Designing an antibody Fv against an Enterobacteriaceae fimbrial protein

The target is a fimbrial protein from Enterobacteriaceae: MNYRTLLRIVAGGLYMLISGTACSSGNGVEIDVSGTVVASGCDVSSTSQSVPVGDFSSATFKSVNDTSAEKELPITLTNCSSDISGAAVTFSGTADADNADLLALSDTSGTGGMASGVGIEILDPNKKPVALNSLSDEIPLTAGDNALTFYLRYKATQIPVSPGNASSIMYFDLVYQ

The starting Fv, with its heavy (HC) and light (LC) chains each numbered sequentially: VH: QVQLVQSGAEVKKPGSSVKVSCKASGYTLSIDSMHWVRQAPGQGLEWMGWIVTRVGEKQYNEKFKGRVTITADKSTSTAYMELSSLRSEDTAVYYCARRKNYLGYWGQGTTVTVSS VL: DIQMTQSPSSLSASVGDRVTITCKASQNIDYSLAWYQQKPGKAPKSLISSASYLQSGVPSRFSGSGSGTDFTLTISSLQPEDFATYFCQQSYSGTFTFGQGTKVEIK

Co-folded model of the target and the binder:
């Protein structure tokens, strides 16, 4: 039986400013939700993705820190306020035991057969590495709609790399500027 | 602007505890990967630990095992570092730092003096 | 833990000199290295991330190079405001160790 070669990246949610609701201030028994709500920010139109990074051969990885081909991870932001000029992104997850900048693989399907000796590296739209559990550099945004393309790739953390399923879960959060 | 504002200087006796606060302003809740670093007078930088609240993970420098506790309160955008069983060698400036590819945002530092 | 060893521990140089500071990691850390500048009484300031990426607002006379175990911070033409202590720091492991620092004094 062939491997499930799906890499699942679950965008666990967008954490906006506290109480980013649209409710306006009210009278009487209403709760004033709009009192300190900042209208700046964007809507996130993609909340969950599976990113099929593909199969790989252990022969592809000859040394620690060798990398696979890149796969796109698009993040689409809509209705961005004209007040913002950029955003930084934090990708959060369980760090690889050998390289804390990398996302560890996890058995999201529960079927076993996981690859070993690799973690998942994140690159920003300029192909610059983005460490896990760290703010990225600011990415320029324009009012309205923005399409941000990040990239994922495998990176060897041990040699030899053992082939197998390569899945994981990571979350992202935006910080607007 | 992102700013990290720390609590004021403290003078402590040996054996007591200190709790330093670090309030983030100028950005939303994401206090993921907040670090604590200290510097004794005339010495280098010493990493103490970090917290990533999004996934519920912490790590501490083994040197401080059992004496350091790092916490965060998302509702107030405030991180805390508590160091117990203080000794004179714990006299230092304590910094909070937010990870941005590197430790890109630093608090102003909190001087903790432990004197007999 | 990954040990970070800086060289030299201190140096004296004149304005206009080229200054080189090295940092050696006890294991391969790829490019996961940052450089900081600290002036007396101040918090550290980041200069370079990912071994070679100059941070916004940092003068172009600063540069970083290296990967794996050997890294270099270079100041191409030392200025009076560059007297400070410089630290490297690895972000490869979860323990984020610093080098011991290099004090740069202006003659």
């Amino acid at each position: 039986m062939n491997y499930r070669t799906l890499l699942r990246i679950v965008a666990g949610g967008l954490y906006m400013l506290i109480s980013g609701t649209a409710c306006s201030s009210g009278n009487g028994v209403e709760i004033d939700v709009s009192g300190t709500v900042v209208a700046s920010g964007c809507d996130v139109s993609s909340t969950s993705q599976s990113v099929p990074v593909g199969d790989f051969s252990s022969a592809t990885f000859k040394s620690v820190n060798d990398t696979s081909a890149e796969k796109e991870l698009p993040i689409t932001l809509t209705n961005c306020s004209s007040d913002i000029s950029g955003a930084a992104v934090t990708f959060s997850g369980t760090a690889d035991a050998d390289n804390a900048d990398l996302l560890a693989l996890s058995d999201t399907s529960g079927t076993g057969g996981m690859a070993s000796g690799v973690g998942i590296e994140i690159l920003d739209p300029n192909k610059k590495p983005v460490a896990l559990n760290s703010l990225s550099d600011e990415i320029p945004l324009t009012a309205g709609d923005n399409a941000l393309t990040f990239y994922l790739r495998y990176k060897a953390t041990q040699i030899p790399v053992s082939p197998g399923n390569a899945s994981s879960i990571m979350y992202f959060d935006l910080v607007y500027q | 602007q992102v700013q990290l504002v720390q609590s004021g200087a403290e003078v402590k006796k040996p054996g007591s505890s200190v709790k330093v606060s670090c309030k983030a302003s100028g950005y939303t809740l994401s206090i993921d990967s907040m670090h604590w670093v200290r510097q004794a007078p005339g010495q280098g930088l010493e990493w103490m630990g970090w917290i990533v609240t999004r996934v519920g993970e912490k790590q501490y420098n083994e040197k401080f095992k059992g004496r350091v506790t790092i916490t965060a309160d998302k509702s107030t955008s405030t991180a805390y570092m508590e160091l117990s069983s203080l000794r004179s060698e714990d006299t230092a400036v304590y910094y909070c730092a937010r990870r941005k590819n590197y430790l890109g945002y630093w608090g102003q530092g909190t001087t903790v003096t432990v004197s007999s | 833990d990954i040990q970070m060893t800086q060289s030299p521990s201190s140096l004296s140089a004149s304005v206009g000199d080229r200054v080189t500071i090295t940092c050696k990691a006890s294991q391969n850390i790829d490019y996961s290295l940052a450089w900081y500048q600290q002036k007396p009484g101040k918090a550290p300031k980041s200069l370079i991330s990912s071994a070679s990426y100059l941070q916004s607002g940092v003068p172009s006379r600063f540069s970083g190079s290296g990967s794996g175990t050997d890294f270099t911070l270079t100041i191409s033409s030392l200025q009076p405001e560059d007297f400070a202590t410089y630290f490297c720091q690895q972000s490869y492991s979860g323990t984020f160790t610093f080098g011991q620092g290099t004090k740069v004094e202006i003659k």

Every structure and every change in binding described here is a computed prediction, not a measurement.

1. HC Y102L replaces a CDR-H3 tyrosine that only grazes target S134. Once it is in the sequence, predicted affinity is higher, and this candidate becomes the template, the design on which further mutations are made. The leucine has no stable contact with the target, so the contacts do not explain the gain.

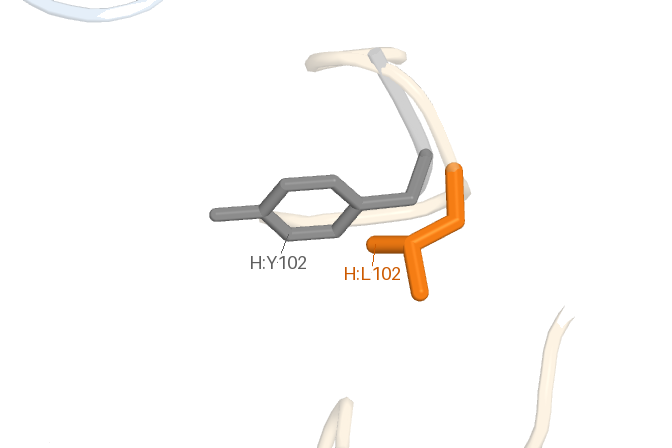
HC Y102L, with the old side chain gray and the new one orange; target residues, blue in close-ups, are too distant to appear here. Each close-up shows one of several predicted models, with close polar atoms joined by dashes; the text counts only contacts that most of the models share.

2. LC D30N changes a CDR-L1 aspartate that rests against target N65 and forms a salt bridge with target K155. The modelled interaction loses a great deal of strength against the template. Asparagine still meets N65, but the bridge is gone, as is a contact between HC V55 and target S92. Since the two side chains are similar in size, the likely cost is losing a well-placed negative charge.

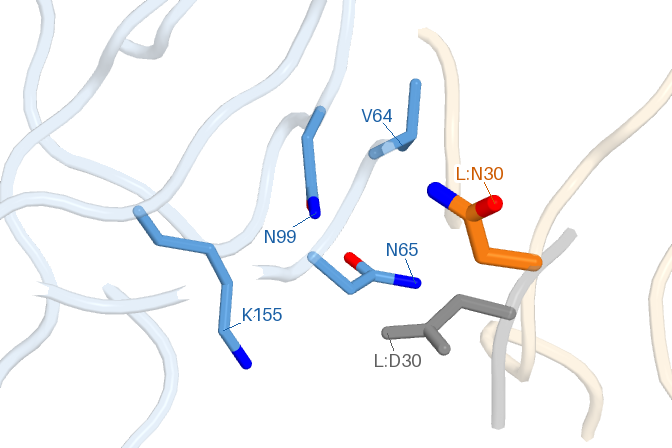
LC D30N with target V64, N65, N99 and K155.

3. HC K100Y alters a CDR-H3 lysine lying along target L135 and S136. This candidate is dropped, as it is predicted to bind far worse. Tyrosine keeps both contacts, reaches target D137 and hydrogen-bonds to the backbone of target E138, while HC V55 leaves target S92. The added contacts do not account for the result. Perhaps this acidic stretch suits a flexible, positive side chain better than a neutral ring.

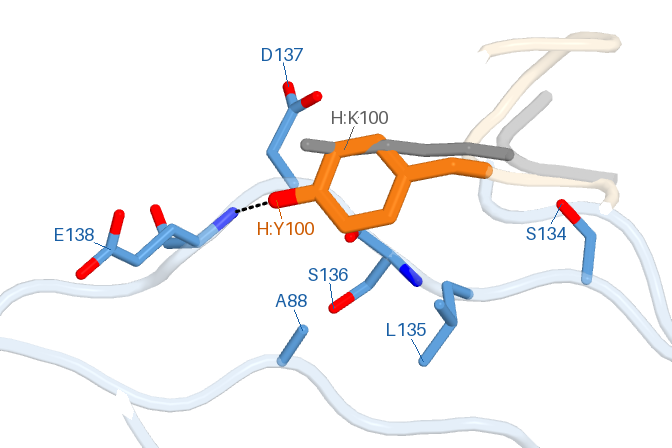
HC K100Y with target L135, S136, D137 and E138.

4. LC D30E lengthens the aspartate that touches target N65 and pairs with target K155. With it in place, computed affinity is much lower. Glutamate retains both interactions, although HC K100 loses touch with target S136. Together with LC D30N, this suggests that the site needs both the charge and the short reach of aspartate.

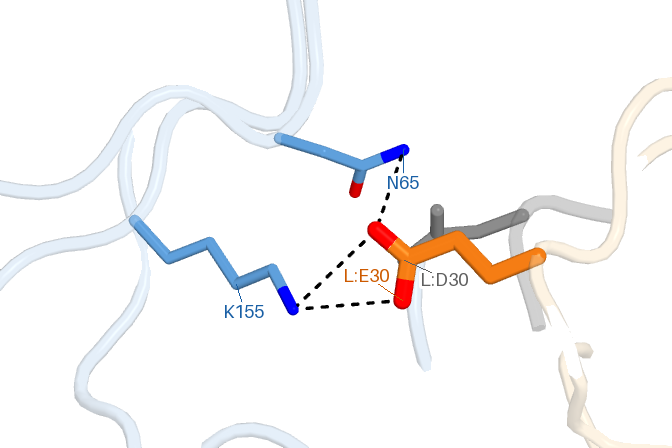
LC D30E with target N65 and K155.

5. LC S93Y enlarges a CDR-L3 serine that just brushes target A100. The predicted interaction is weaker than the template's. Tyrosine only skims target D98 and A100; elsewhere, target D173 gains a contact with HC I31 and is no longer close to HC D32. None of this clearly explains the loss, though the ring may add bulk without finding a surface to cover.

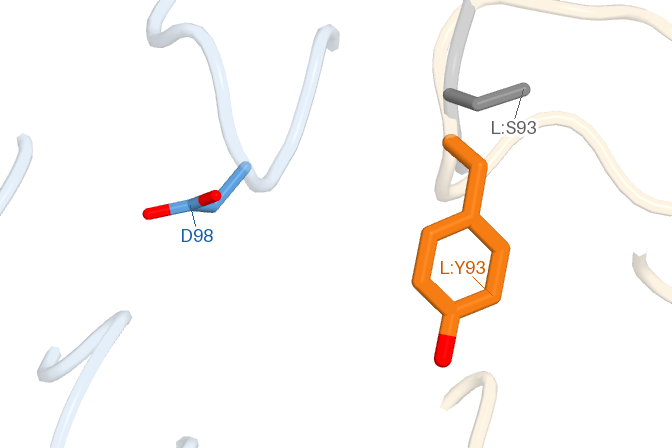
LC S93Y with target D98.

6. HC E57Q neutralizes a CDR-H2 glutamate that touches and hydrogen-bonds to target T94. This candidate is a keeper: it is expected to bind better and becomes the template. Glutamine lies against target T94 and A95 and bonds to the A95 backbone, plausibly because an amide can donate a hydrogen bond where a carboxylate cannot. Wider adjustments may also contribute. HC I31 meets target T90 and D173, HC S33 gains a backbone bond with target N133, and HC D32 is no longer near the like charge of D173, although HC V55 leaves target S92 and Y171.

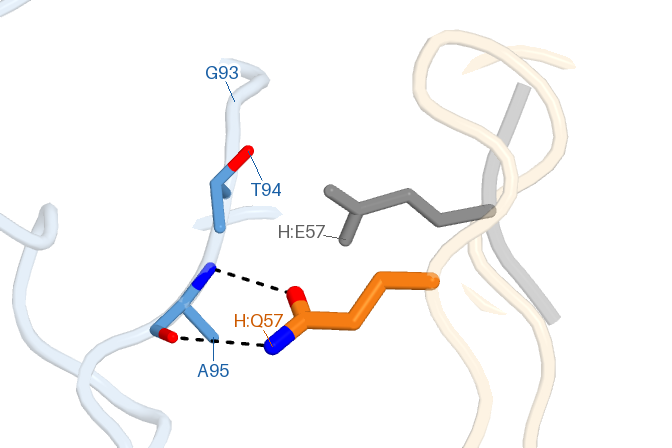
HC E57Q with target G93, T94 and A95.

7. HC V55E puts an acid in place of a CDR-H2 valine that sits against target G93. Once it is introduced, predicted affinity falls. Glutamate still touches G93, but the binding pose shifts: contacts form with target A100 and S92, while others with target V175, L135 and N65 are lost. A longer, charged side chain probably fits poorly so close to the target backbone.

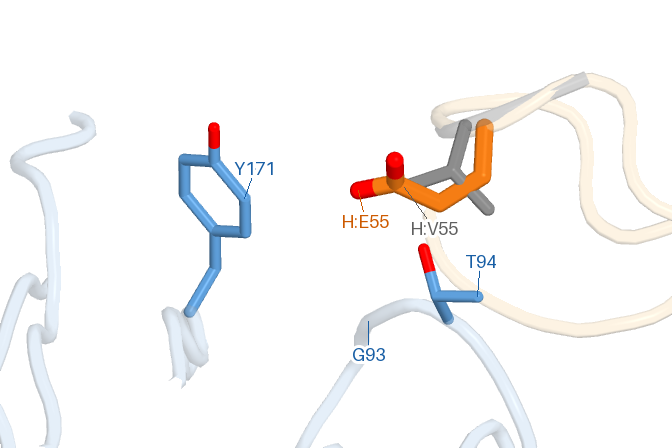
HC V55E with target G93, T94 and Y171.

8. HC V52T changes a CDR-H2 valine in contact with target N133. The modelled interaction keeps about the strength of the template, which stays as it is. Threonine holds the same contact, while HC V55 regains target Y171 and HC Y105 loses target L135. Valine and threonine are both small and branched, so shape may matter more here than polarity.

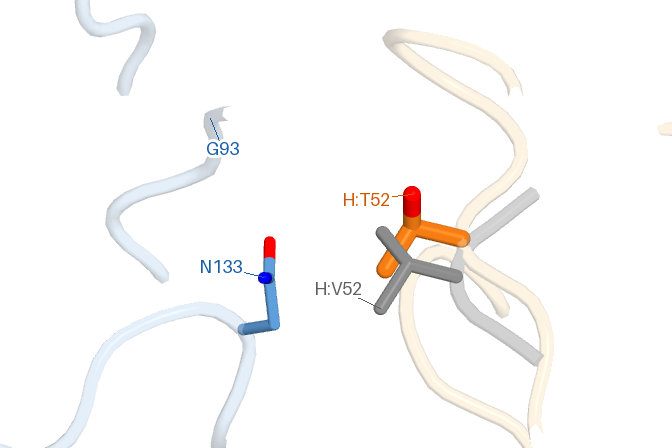
HC V52T with target G93 and N133.

9. HC R99M replaces a CDR-H3 arginine that forms a salt bridge with target D101, touches target S134 and shares a backbone hydrogen bond with target L135. This candidate is set aside, with worse predicted binding. Methionine keeps only the S134 contact, and HC W50 newly meets target A95. Losing the charge pair and the backbone bond likely outweighs that addition.

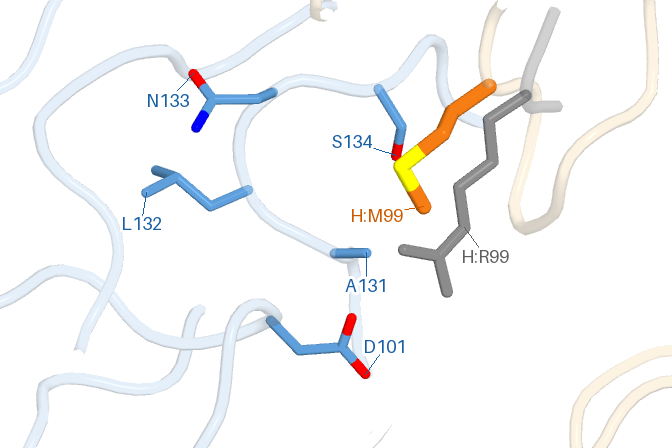
HC R99M with target D101, N133 and S134.

10. HC D32S shortens a CDR-H1 aspartate in only glancing contact with target T90, N133, S134 and L135. With serine in the sequence, computed affinity rises, and the candidate becomes the template. Serine settles against S134. Its neighbor HC I31 trades packing against T90 for a backbone hydrogen bond to it and reaches target V175. HC R54 also bonds to target S92, though LC Y31 loses its bond to target K155. Removing an unpaired charge, which is costly to bury, probably lets the loop sit more snugly.

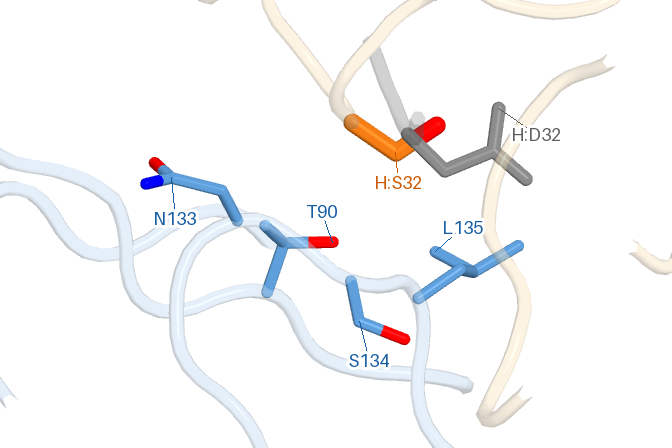
HC D32S with target T90, N133, S134 and L135.

11. HC R54W exchanges a CDR-H2 arginine that lies against target S92 and Y171, hydrogen-bonds to S92 and forms a salt bridge with target D173, near the like charge of target R4. The predicted interaction weakens sharply relative to the template. Tryptophan contacts R4, S92 and Y171 but makes neither polar interaction, and the contacts of HC I31 rearrange. The bridge and hydrogen bond appear to be worth much more than relief from repulsion by R4.

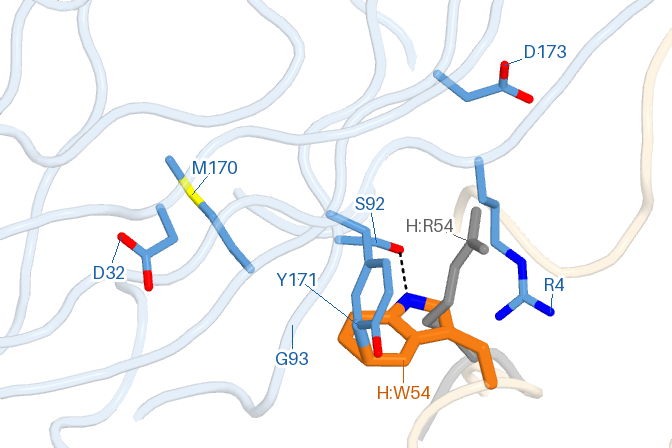
HC R54W with target R4, S92, Y171 and D173.

12. LC F96Y adds a hydroxyl to a CDR-L3 phenylalanine that has no lasting contact with the target. The candidate brings no real gain or loss in predicted binding and is not carried forward. Tyrosine also fails to engage the target, which is presumably why the change matters little.

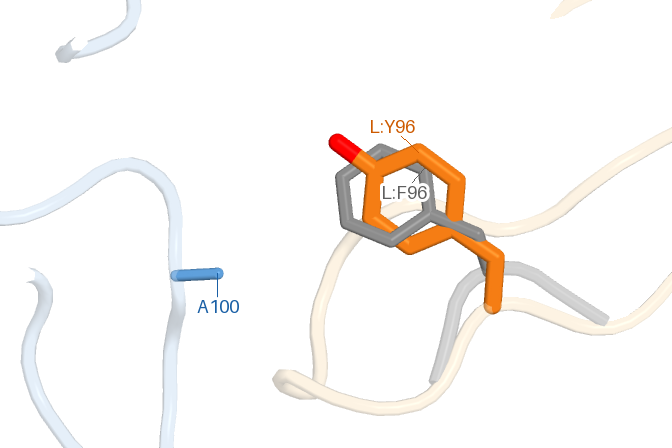
LC F96Y with target A100.

13. LC Y92S trims a CDR-L3 tyrosine that leans on target N65 and hydrogen-bonds to it. After this mutation, expected affinity is about unchanged, and the template stands. Serine loses both interactions and comes only lightly against target D98, N99 and A100. The tyrosine's contact therefore seems to contribute little overall.

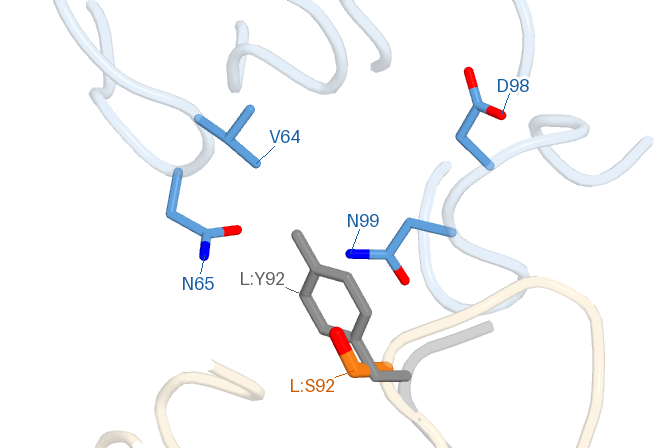
LC Y92S with target N65, D98 and N99.

14. LC S32R extends a CDR-L1 serine that scarcely reaches target D101. The modelled interaction roughly matches the template's in strength, so the mutation is not kept. Arginine lies against D101 and forms salt bridges with it and target E121, but also approaches target K155. That repulsion, with the cost of stripping water from the charges, may cancel the benefit.

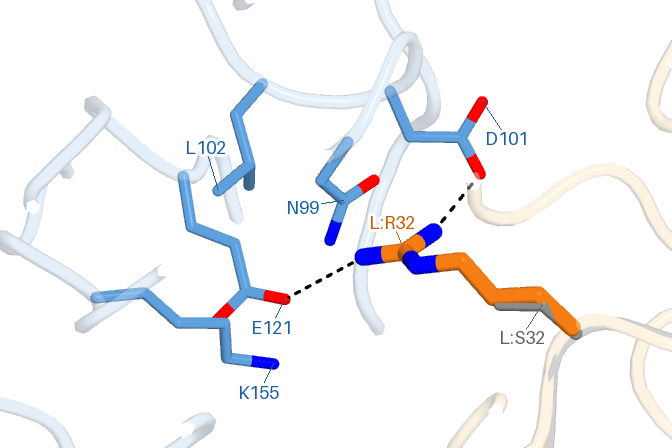
LC S32R with target D101, E121 and K155.

15. LC N28K changes a CDR-L1 asparagine that has no persistent target contact in the template. Predicted binding neither gains nor loses appreciably, and the template is retained. Lysine finds no steady partner either and probably stays exposed to solvent.

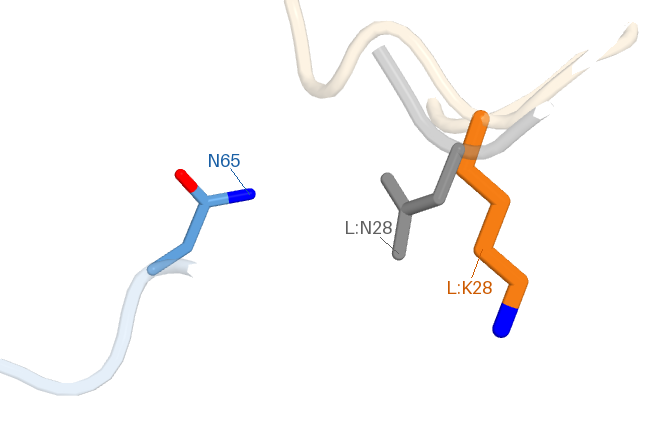
LC N28K with target N65.

The best design carries HC D32S+E57Q+Y102L. Its interface is modelled with confidence, and it is predicted to bind far better than the starting Fv.

Its sequence is: VH: QVQLVQSGAEVKKPGSSVKVSCKASGYTLSISSMHWVRQAPGQGLEWMGWIVTRVGQKQYNEKFKGRVTITADKSTSTAYMELSSLRSEDTAVYYCARRKNLLGYWGQGTTVTVSS VL: DIQMTQSPSSLSASVGDRVTITCKASQNIDYSLAWYQQKPGKAPKSLISSASYLQSGVPSRFSGSGSGTDFTLTISSLQPEDFATYFCQQSYSGTFTFGQGTKVEIK

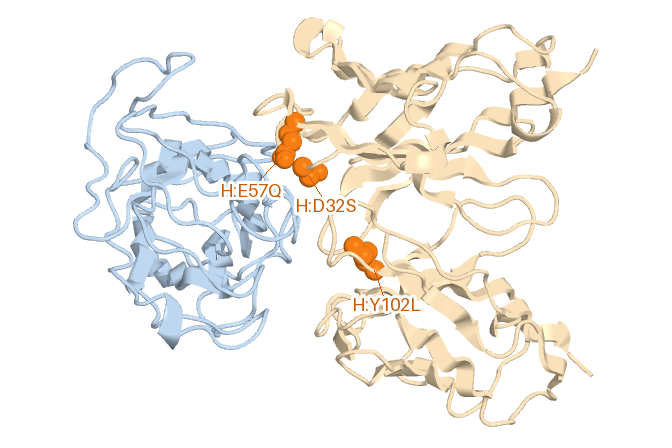
The final complex, with the target pale blue, the binder pale orange and the side chains of HC D32S+E57Q+Y102L as orange spheres.

The predictions favor a binder that keeps three charge pairs: HC R54 with target D173, HC R99 with target D101, and LC D30 with target K155, where neither asparagine nor glutamate can stand in. Backbone hydrogen bonds from HC S33, R99 and N101 hold the target stretch from N133 to L135, and beside it lysine is strongly preferred to tyrosine at HC 100.

Around these anchors, the models favor a small neutral residue at HC 32, an amide at HC 57, a small branched residue at HC 52 and leucine over tyrosine at HC 102. They tolerate the changes tried at LC 28, 32, 92 and 96 without rewarding them. They argue against an acid at HC 55, a bulky ring at LC 93, and trading a paired charge for hydrophobic contact.